The target is a MoaD/ThiS family protein from Gammaproteobacteria, a member of a group of small, ubiquitin-like sulfur carriers. The site lies across its β-strands and neighboring loops and extends along its C-terminal tail. The binder is a 72-residue minibinder with two helices.

Target sequence: MTTVTVRIPSPLRSHADGQAELTVSGATVGEILVELARRYPALGQRLLTPEGAVRPYVNLFVGERNLNALAGLDTPLQGGEVISVLPAVAGGQRGKGIRRA

Starting binder: SLEELRKEARRAQLLRGKKESKVWVREFFNMLIRRAKARGDGEAAVEEFRRQMRAQLREVEENYQEELDAVN

The predicted pose of the binder on its target:
């Protein structure tokens, strides 16, 4: 069983029961995020599109390396890594669900 | 008007989110820089983290400005 720590930035912690760090099991970054979204659906909505892609305004680091410099969601995990979530825009997509009258 | 109040609330929320996001980004990269210095990784490694931090902060600013413009 491969487990990693996911660090949650303070603006998103309300969607993870106030927790700053979560321990999650998965063999790839994609598996980690799917499991996270299963456990915390509101957090998952902030990180992933309904199609399962990482939202464009979310940056993930595996240890000290940006996910974009790795294999994306297919990036394999050995266990014990720390995945840090760096939000570029708080609270999901710009203006989603908001329409100008 | 109610519409103007909603726009003002959205702007305030976005500005607070931007501030909080920048704090998180600076804390994250400053931690990486401290670790690199403690390991003796050299100035090139430290400067690379600084470069990444500046790029991430610019991305935050640009994305929040786009959201703020959309409120109007």
């Amino acid at each position: 069983m491969t487990t990693v720590t996911v660090r949650i930035p303070s603006p998103l912690r309300s969607h993870a029961d106030g927790q700053a760090e979560l321990t999650v099991s998965g063999a790839t970054v994609g598996e980690i995020l799917v499991e996270l979204a299963r456990r915390y659906p509101a957090l998952g909505q902030r990180l992933l599109t309904p199609e399962g892609a990482v939202r464009p305004y979310v940056n993930l680091f595996v240890g000290e390396r940006n996910l974009n410099a790795l294999a994306g969601l297919d990036t394999p995990l050995q266990g014990g890594e720390v995945i840090s979530v760096l939000p570029a825009v708080a609270g999901g997509q710009r203006g989603k669900g908001i329409r100008r009258a | 008007s109610l519409e103007e109040l909603r726009k003002e609330a959205r702007r305030a929320q976005l500005l607070r989110g931007k501030k909080e996001s920048k704090v998180w980004v600076r804390e994250f990269f400053n931690m990486l820089i401290r670790r690199a210095k403690a390991r003796g990784d050299g100035e090139a490694a430290v400067e690379e983290f600084r470069r990444q931090m500046r790029a991430q902060l610019r991305e935050v600013e640009e994305n929040y400005q786009e959201e703020l413009d959309a409120v109007n």

At the start, the binder's first helix lies against the target's Arg7 to Pro9, Phe61, Glu64 and Ser84 to Leu86. Its second helix mainly meets the target's Tyr57, Asn59 and Leu86 to Ala90. Each candidate is made from the parent, the best design so far, and compared with it. All structures here, and all gains, losses and ties, are computed rather than measured.

## Candidate 1

Within the binder, the Leu32→Glu/Gln56→Arg/Glu59→Pro change is predicted to decrease affinity sharply. In the parent, Leu32 rests against the target's Glu64, while Gln56 and Glu59 both hydrogen-bond to the target's Asn59. The variant has no reliable placement. Putting an acid beside an acid and a proline inside a helix are plausible causes, but their effects cannot be separated.

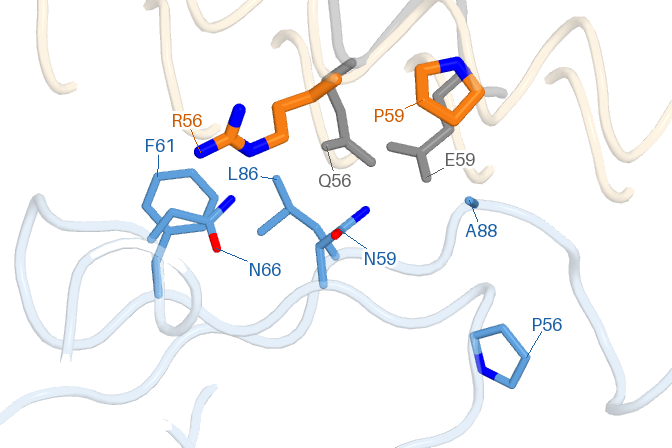
Gln56→Arg and Glu59→Pro, overlaid on the parent's pose near target Asn59, Leu86 and Ala88, with old side chains gray, new ones orange and target residues blue. Only one of the repeated predictions is pictured each time, with dashes for its possible hydrogen bonds; some don't hold up in repeat predictions, and the text doesn't count them.

## Candidate 2

Assuming the binder acquires Phe28→Trp/Gln56→Arg/Asn72→Gln, the complex is expected to be much less stable. The binder's Phe28 sits on the target's Phe61, Ser84 and Leu86, and Gln56 also touches Leu86; Asn72 has no lasting contact. Larger side chains at 28 and 56 may crowd this patch, though no dependable pose emerges to show it.

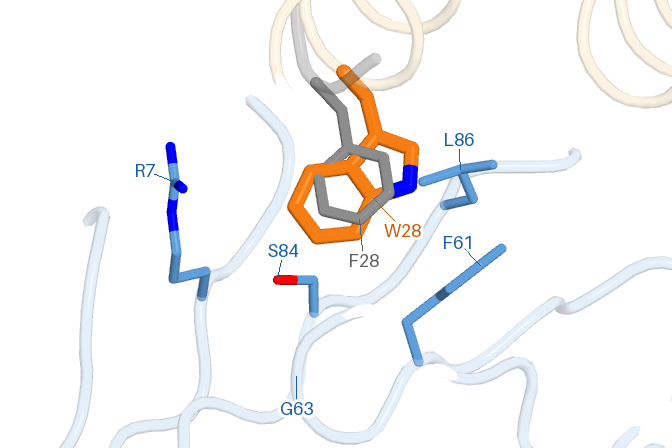
Phe28→Trp beside target Phe61, Ser84 and Leu86.

## Candidate 3

For the Trp24→Lys variant, the predicted affinity declines. Tryptophan in the first helix covers the target's Arg7, Ile8, Pro9 and Leu86 and hydrogen-bonds to the Val85 backbone. Lysine touches only Pro87, and the binder shifts. A flexible, charged chain apparently cannot replace a broad ring that supplies both nonpolar surface and a hydrogen-bond donor.

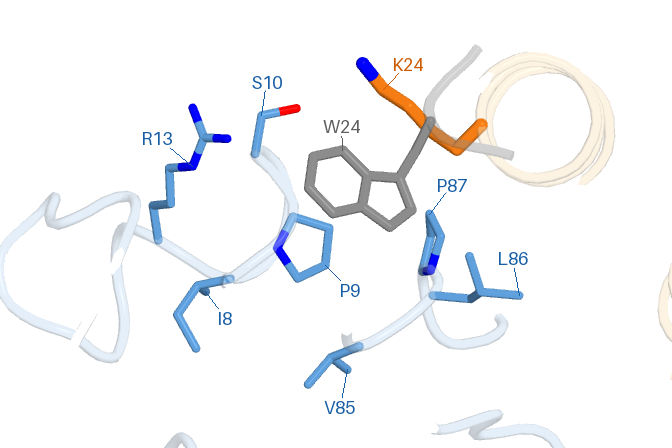
Trp24→Lys near target Ile8, Pro9, Val85 and Pro87.

## Candidate 4

With Met31→Pro/Leu32→Glu/Glu66→Gln, the binder shows a large computed regression from the parent, and its position becomes uncertain. Met31 and Glu66 had only grazed the target's Arg7 and Tyr57, respectively. Proline could disrupt the first helix even from a marginal position, and Glu32 again brings negative charge toward the target's Glu64.

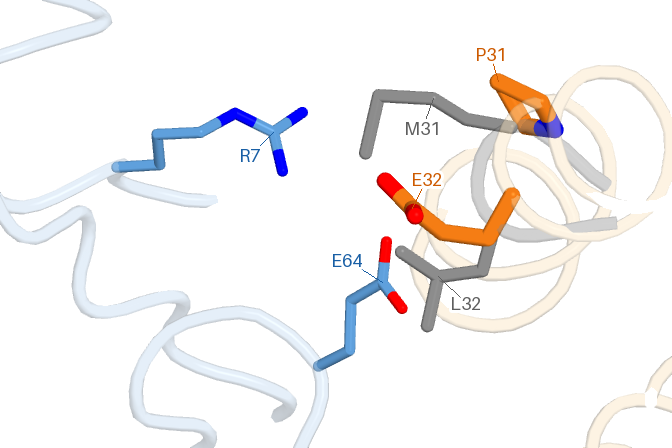
Leu32→Glu and Met31→Pro, overlaid on the parent's pose near target Arg7 and Glu64.

## Candidate 5

If Arg39→Gln is made, the binder is predicted to bind worse. Arg39, in the first helix, forms a salt bridge with the target's Glu64. Glutamine is shorter and neutral, and the variant has no well-defined pose. Because this mutation stands alone, it suggests that the charge pair helps hold the binder in place.

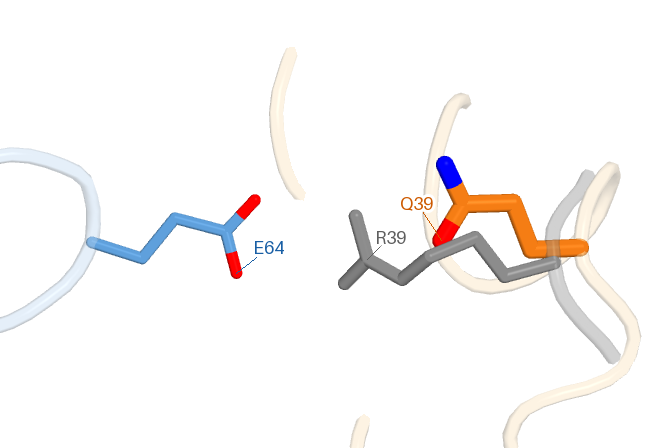
Arg39→Gln, overlaid on the parent's pose beside target Glu64.

## Candidate 6

Introducing Phe28→Lys/Val60→Ile/Glu66→Gln greatly lowers the modelled affinity, leaving no convincing complex. Lysine puts a charge where the binder's ring covered the target's Phe61 and Leu86, a likely penalty. Isoleucine also adds bulk where Val60 met the target's Ala88, so position 28 cannot take all the blame.

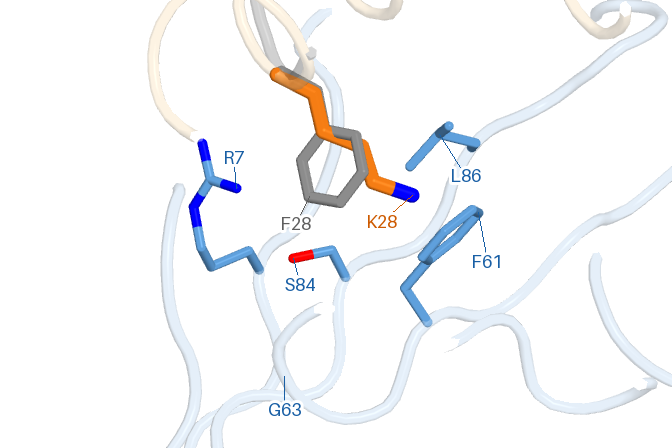
Phe28→Lys, overlaid on the parent's pose near target Phe61, Ser84 and Leu86.

## Candidate 7

The Glu67→Val change does not appreciably alter the predicted affinity. Late in the second helix, Glu67 only brushes the target's Val89, Arg94 and Gly95, and valine still brushes the first two. The charge seems to contribute little at this edge. The parent is retained.

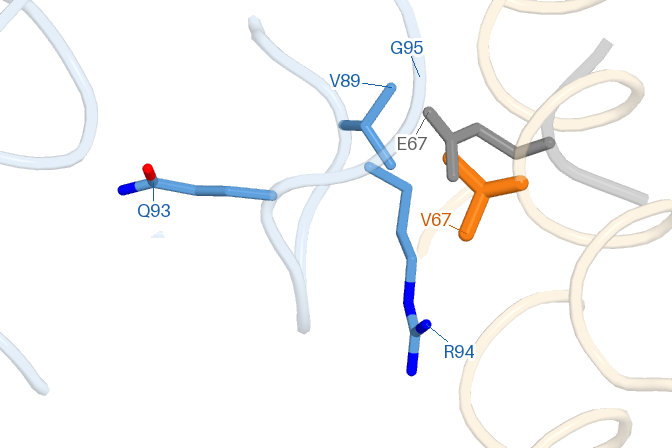
Glu67→Val near target Val89, Arg94 and Gly95.

## Candidate 8

Assuming the binder acquires Asn72→Gln, the complex is expected to be about as stable as before. Neither amide at the binder's terminus holds a target contact. A salt bridge appears elsewhere, between binder Arg35 and target Glu64, without a net gain, and the mutation is not kept. The tie suggests that candidate 2's loss came from its other mutations.

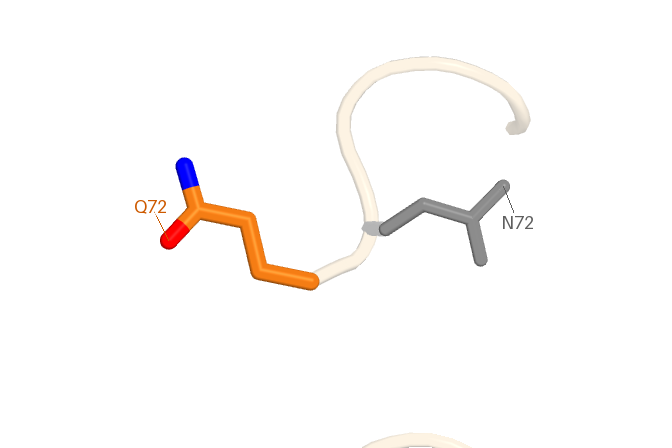
Asn72→Gln, with the parent overlaid on the new pose and no target residue close enough to draw.

## Candidate 9

For the Trp24→Ile/Gln56→Ile/Glu59→Phe variant, the computed affinity declines steeply. The original side chains hydrogen-bond to the target, Trp24 to the Val85 backbone and the other two to Asn59. None of the replacements can do so, and no reliable pose remains. Nonpolar surface alone is apparently insufficient across these three positions.

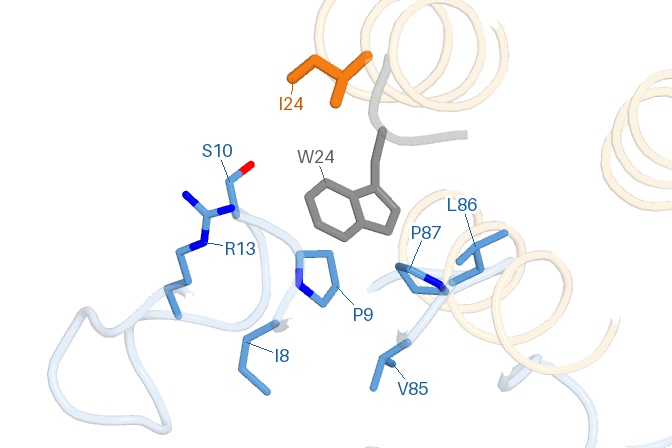
Trp24→Ile, overlaid on the parent's pose near target Ile8, Pro9, Val85 and Leu86.

## Candidate 10

Glu20→Asn/Phe28→Tyr/Phe49→Ile gives a large predicted regression from the parent, with the binder's placement unresolved. In the parent, Glu20 skims the target's Pro11 and Phe49 leans on the target's Glu64. Tyrosine adds a hydroxyl that may fit poorly near the target's Phe61, but losing the ring at 49 or shortening residue 20 could also matter.

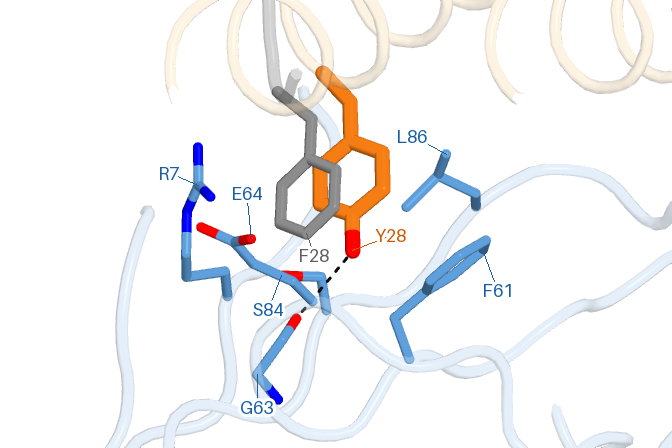
Phe28→Tyr near target Phe61, Gly63, Ser84 and Leu86.

## Candidate 11

If Ser21→Lys is made, the binder is predicted to bind far worse. Ser21, in the first helix, makes only slight contact with the target's Pro87, yet lysine leaves no credible pose. That slight contact does not explain the loss. One inference is that this space cannot accommodate a long, charged side chain.

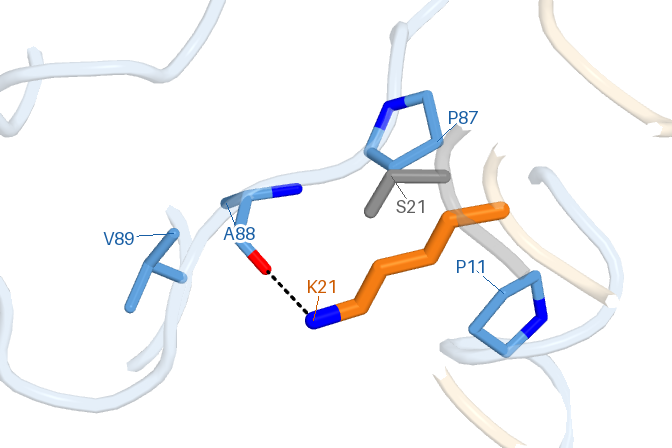
Ser21→Lys near target Pro11 and Pro87.

## Candidate 12

Introducing Tyr64→Arg lowers the predicted affinity. The binder's Tyr64 lies against Ala88 and Val89 of the target's tail and hydrogen-bonds to the Ala90 backbone. With arginine these contacts vanish, the pose shifts, and the new positive charge ends up near the target's Arg46. Both lost packing and repulsion may contribute.

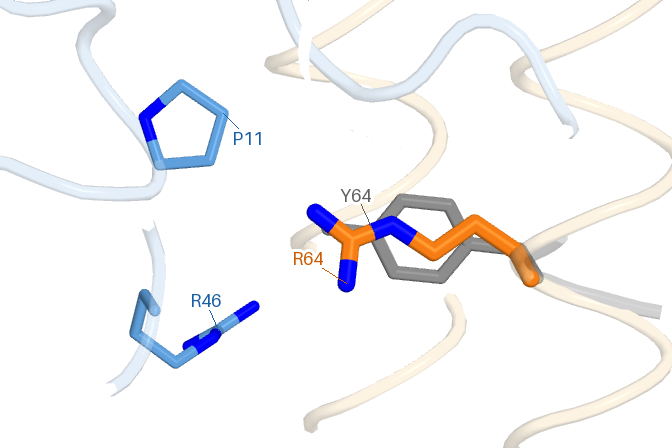
Tyr64→Arg near target Pro11 and Arg46, with the parent overlaid on the new pose.

## Candidate 13

Within the binder, the Phe28→Leu/Gln56→Ser/Glu67→Arg change sharply decreases the computed affinity, and no trustworthy pose is found. Leucine offers less surface to the target's Phe61 and Leu86, and serine may be too short to reach its Asn59. Arg67 could also repel the target's Arg94. The individual costs are unknown.

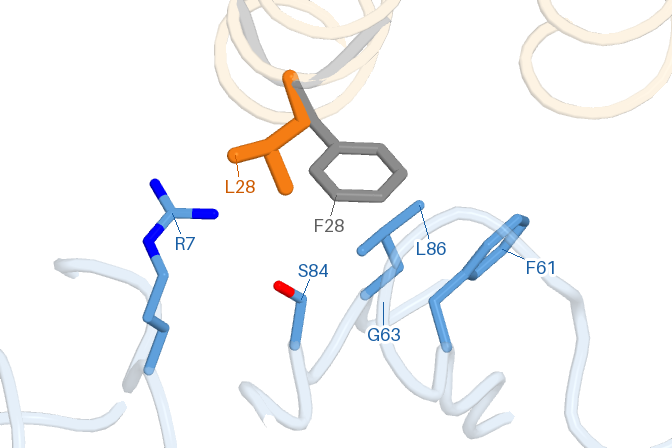
Phe28→Leu, overlaid on the parent's pose near target Phe61, Ser84 and Leu86.

## Candidate 14

With Glu27→Gly, the complex is expected to be about as stable as before. Neither residue makes steady contact with the target, although this position adjoins the binder's Phe28. Glycine generally weakens helices, but no penalty is evident here. The starting design remains the parent.

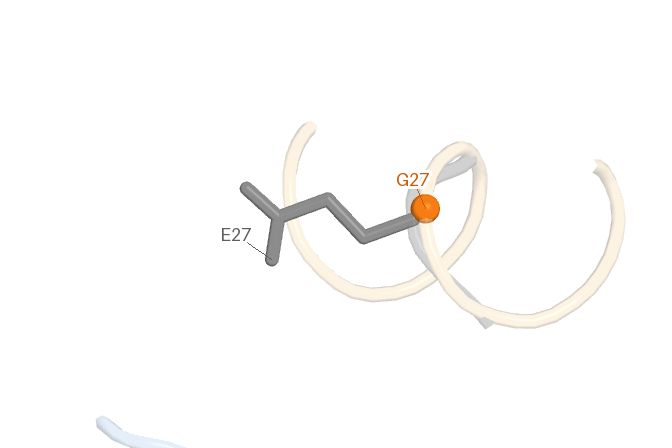
Glu27→Gly, with no target residue close enough to draw.

## Candidate 15

For the Gly17→Asp/Ser21→Thr/Met31→Arg variant, the predicted affinity improves greatly. Asp17 rests against the target's Pro11, where glycine had no steady contact. Thr21 lightly touches both Pro11 and Pro87, and the binder's Glu20 gains contact with the target's Ser10. Arg31, however, sits near the like-charged target Arg7.

Fuller coverage around Pro11 plausibly accounts for the gain, and threonine, unlike lysine, keeps position 21 compact. No mutation is isolated, and all three pass into the new parent.

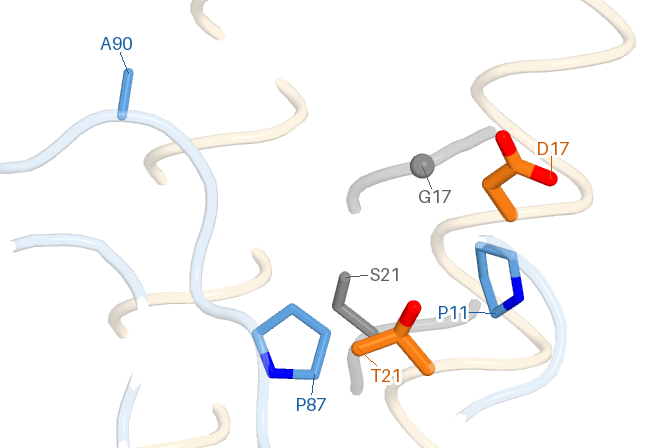
Ser21→Thr and Gly17→Asp near target Pro11, Pro87 and Ala90.

## Candidate 16

Phe28→Trp/Glu62→Ala/Asn63→Phe produces a large modelled regression from the new parent, with no dependable pose. The binder's Asn63 had contacted the target's Ala88 and Val89 and hydrogen-bonded to the Ala88 backbone, a bond phenylalanine cannot make. Glu62 had only grazed the target's Gln93. Tryptophan at 28 may again be too bulky, but it is again one of several changes.

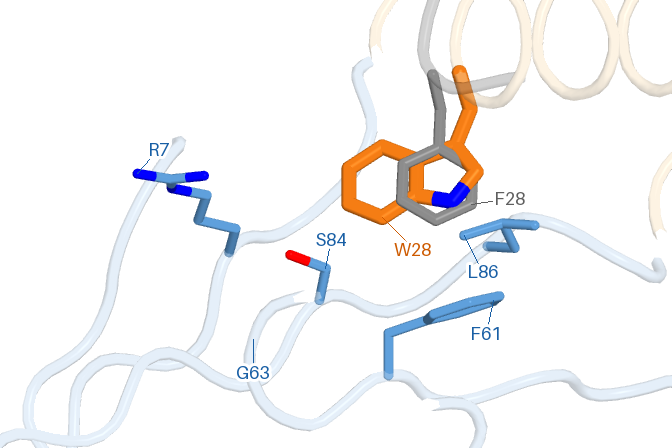
Phe28→Trp near target Phe61, Ser84 and Leu86.

## Candidate 17

If Glu59→Met is made, the binder is predicted to bind better. In the current parent, Glu59 touches the target's Ala88 but no longer hydrogen-bonds to the target's Asn59. Methionine keeps the Ala88 contact and also reaches Tyr57. A flexible, uncharged chain probably suits these largely nonpolar neighbors better than a carboxylate does. This variant becomes the parent.

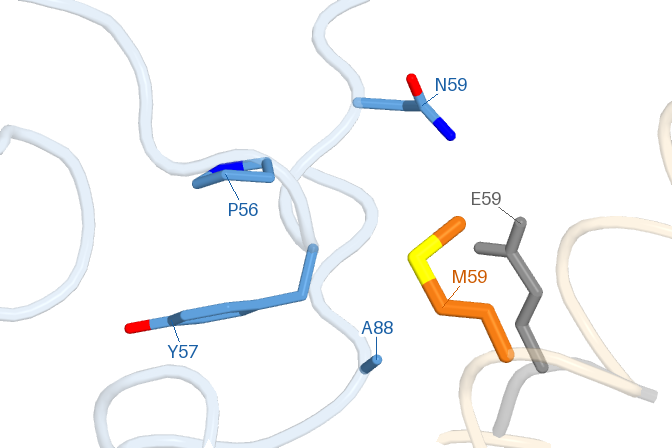
Glu59→Met near target Tyr57, Asn59 and Ala88.

## Candidate 18

Introducing Lys22→Leu/Val25→Thr/Glu66→Ala raises the predicted affinity. None of the new residues holds a steady target contact, whereas Val25 had touched the target's Leu86 and Glu66 its Arg94. Elsewhere, binder Phe49 regains contact with target Glu64, and binder Met59 loses Tyr57.

These contacts do not explain the gain. Leucine and alanine favor helices, so an effect on the binder's own structure is possible. All three mutations are carried forward.

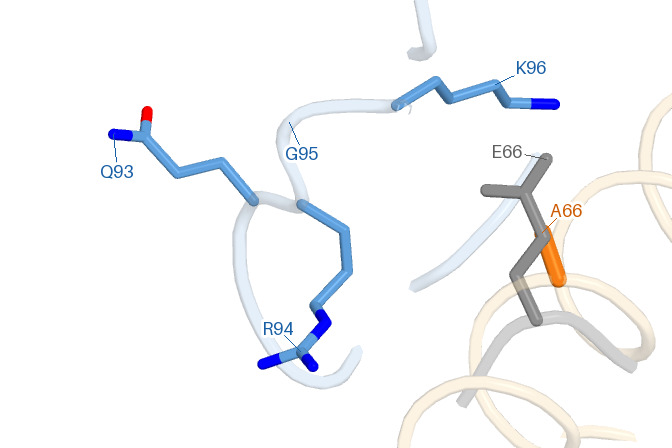
Glu66→Ala near target Gln93, Arg94 and Gly95.

## Candidate 19

The Trp24→Phe/Leu32→Tyr/Tyr64→Ile change is predicted to decrease affinity sharply. All three new residues still touch the target: Phe24 at Ile8, Pro9 and Leu86, Tyr32 at Gly63 and Glu64, and Ile64 at Val89 and Ala90. However, the hydrogen bonds to the target's Val85 and Ala90 backbones disappear, as does one from binder Glu20 to target Ser10.

Binder Gln56 gains a bond to the target's Pro87 backbone, evidently without compensating. Packing alone seems unable to replace the lost bonds, although no single mutation can be blamed.

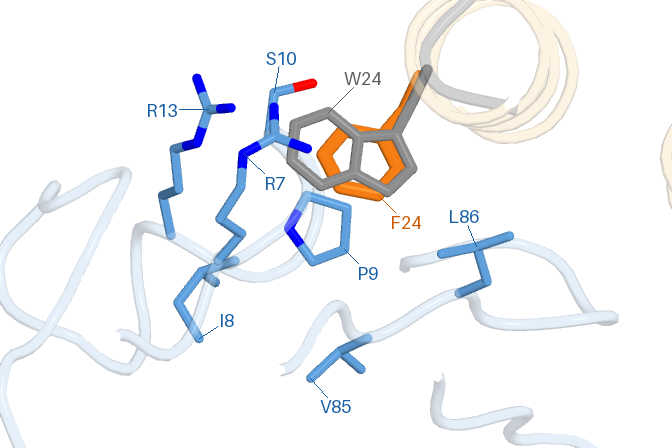
Trp24→Phe near target Ile8, Pro9, Val85 and Leu86.

## The final design

The best design is candidate 18, which carries Gly17→Asp/Ser21→Thr/Lys22→Leu/Val25→Thr/Met31→Arg/Glu59→Met/Glu66→Ala. It is predicted to bind far better than the starting binder, and its interface is modelled with confidence.

Final binder: SLEELRKEARRAQLLRDKKETLVWTREFFNRLIRRAKARGDGEAAVEEFRRQMRAQLRMVEENYQAELDAVN

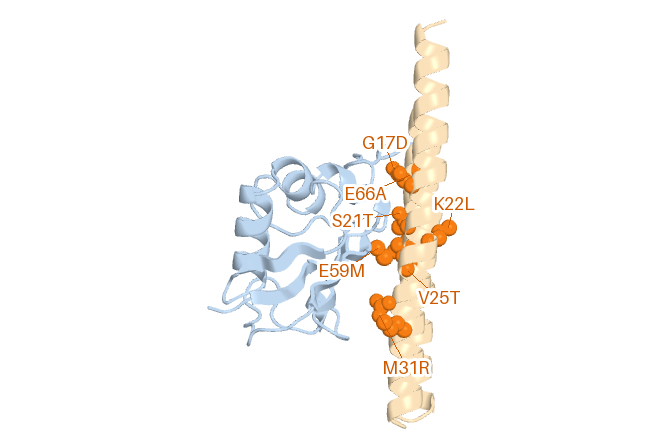
The whole final complex, with the target pale blue, the binder pale orange and side chains that differ from the start as orange spheres.

## What the target wants

The predictions favor aromatic side chains that both pack and hydrogen-bond to the target's backbone: binder Trp24 at Arg7 to Pro9 and Val85, and binder Tyr64 at Ala88 to Ala90. Between them, the binder's Phe28 and Phe29 cover the target's Phe61 and Leu86. Every replacement of Phe28 fares badly, though always alongside other mutations.

Around this core, the predictions favor a positive Arg39 opposite the target's Glu64, with nonpolar Leu32 and Phe49 beside it. The best design keeps polar Gln56 at the target's Asn59 and places Met59, Val60 and Asn63 against the tail. Its Asp17, Glu20 and compact Thr21 cover the region of the target's Ser10, Pro11 and Pro87.

Single mutations argue against lysine at binder positions 21 and 24, arginine at 64, and neutral glutamine at 39. Combined mutations cast less certain doubt on prolines within the helices, an acid at 32, and removing the hydrogen-bonding groups at 24, 56, 63 and 64. Binder positions 27, 67 and 72 accept the single changes tried, with no predicted benefit.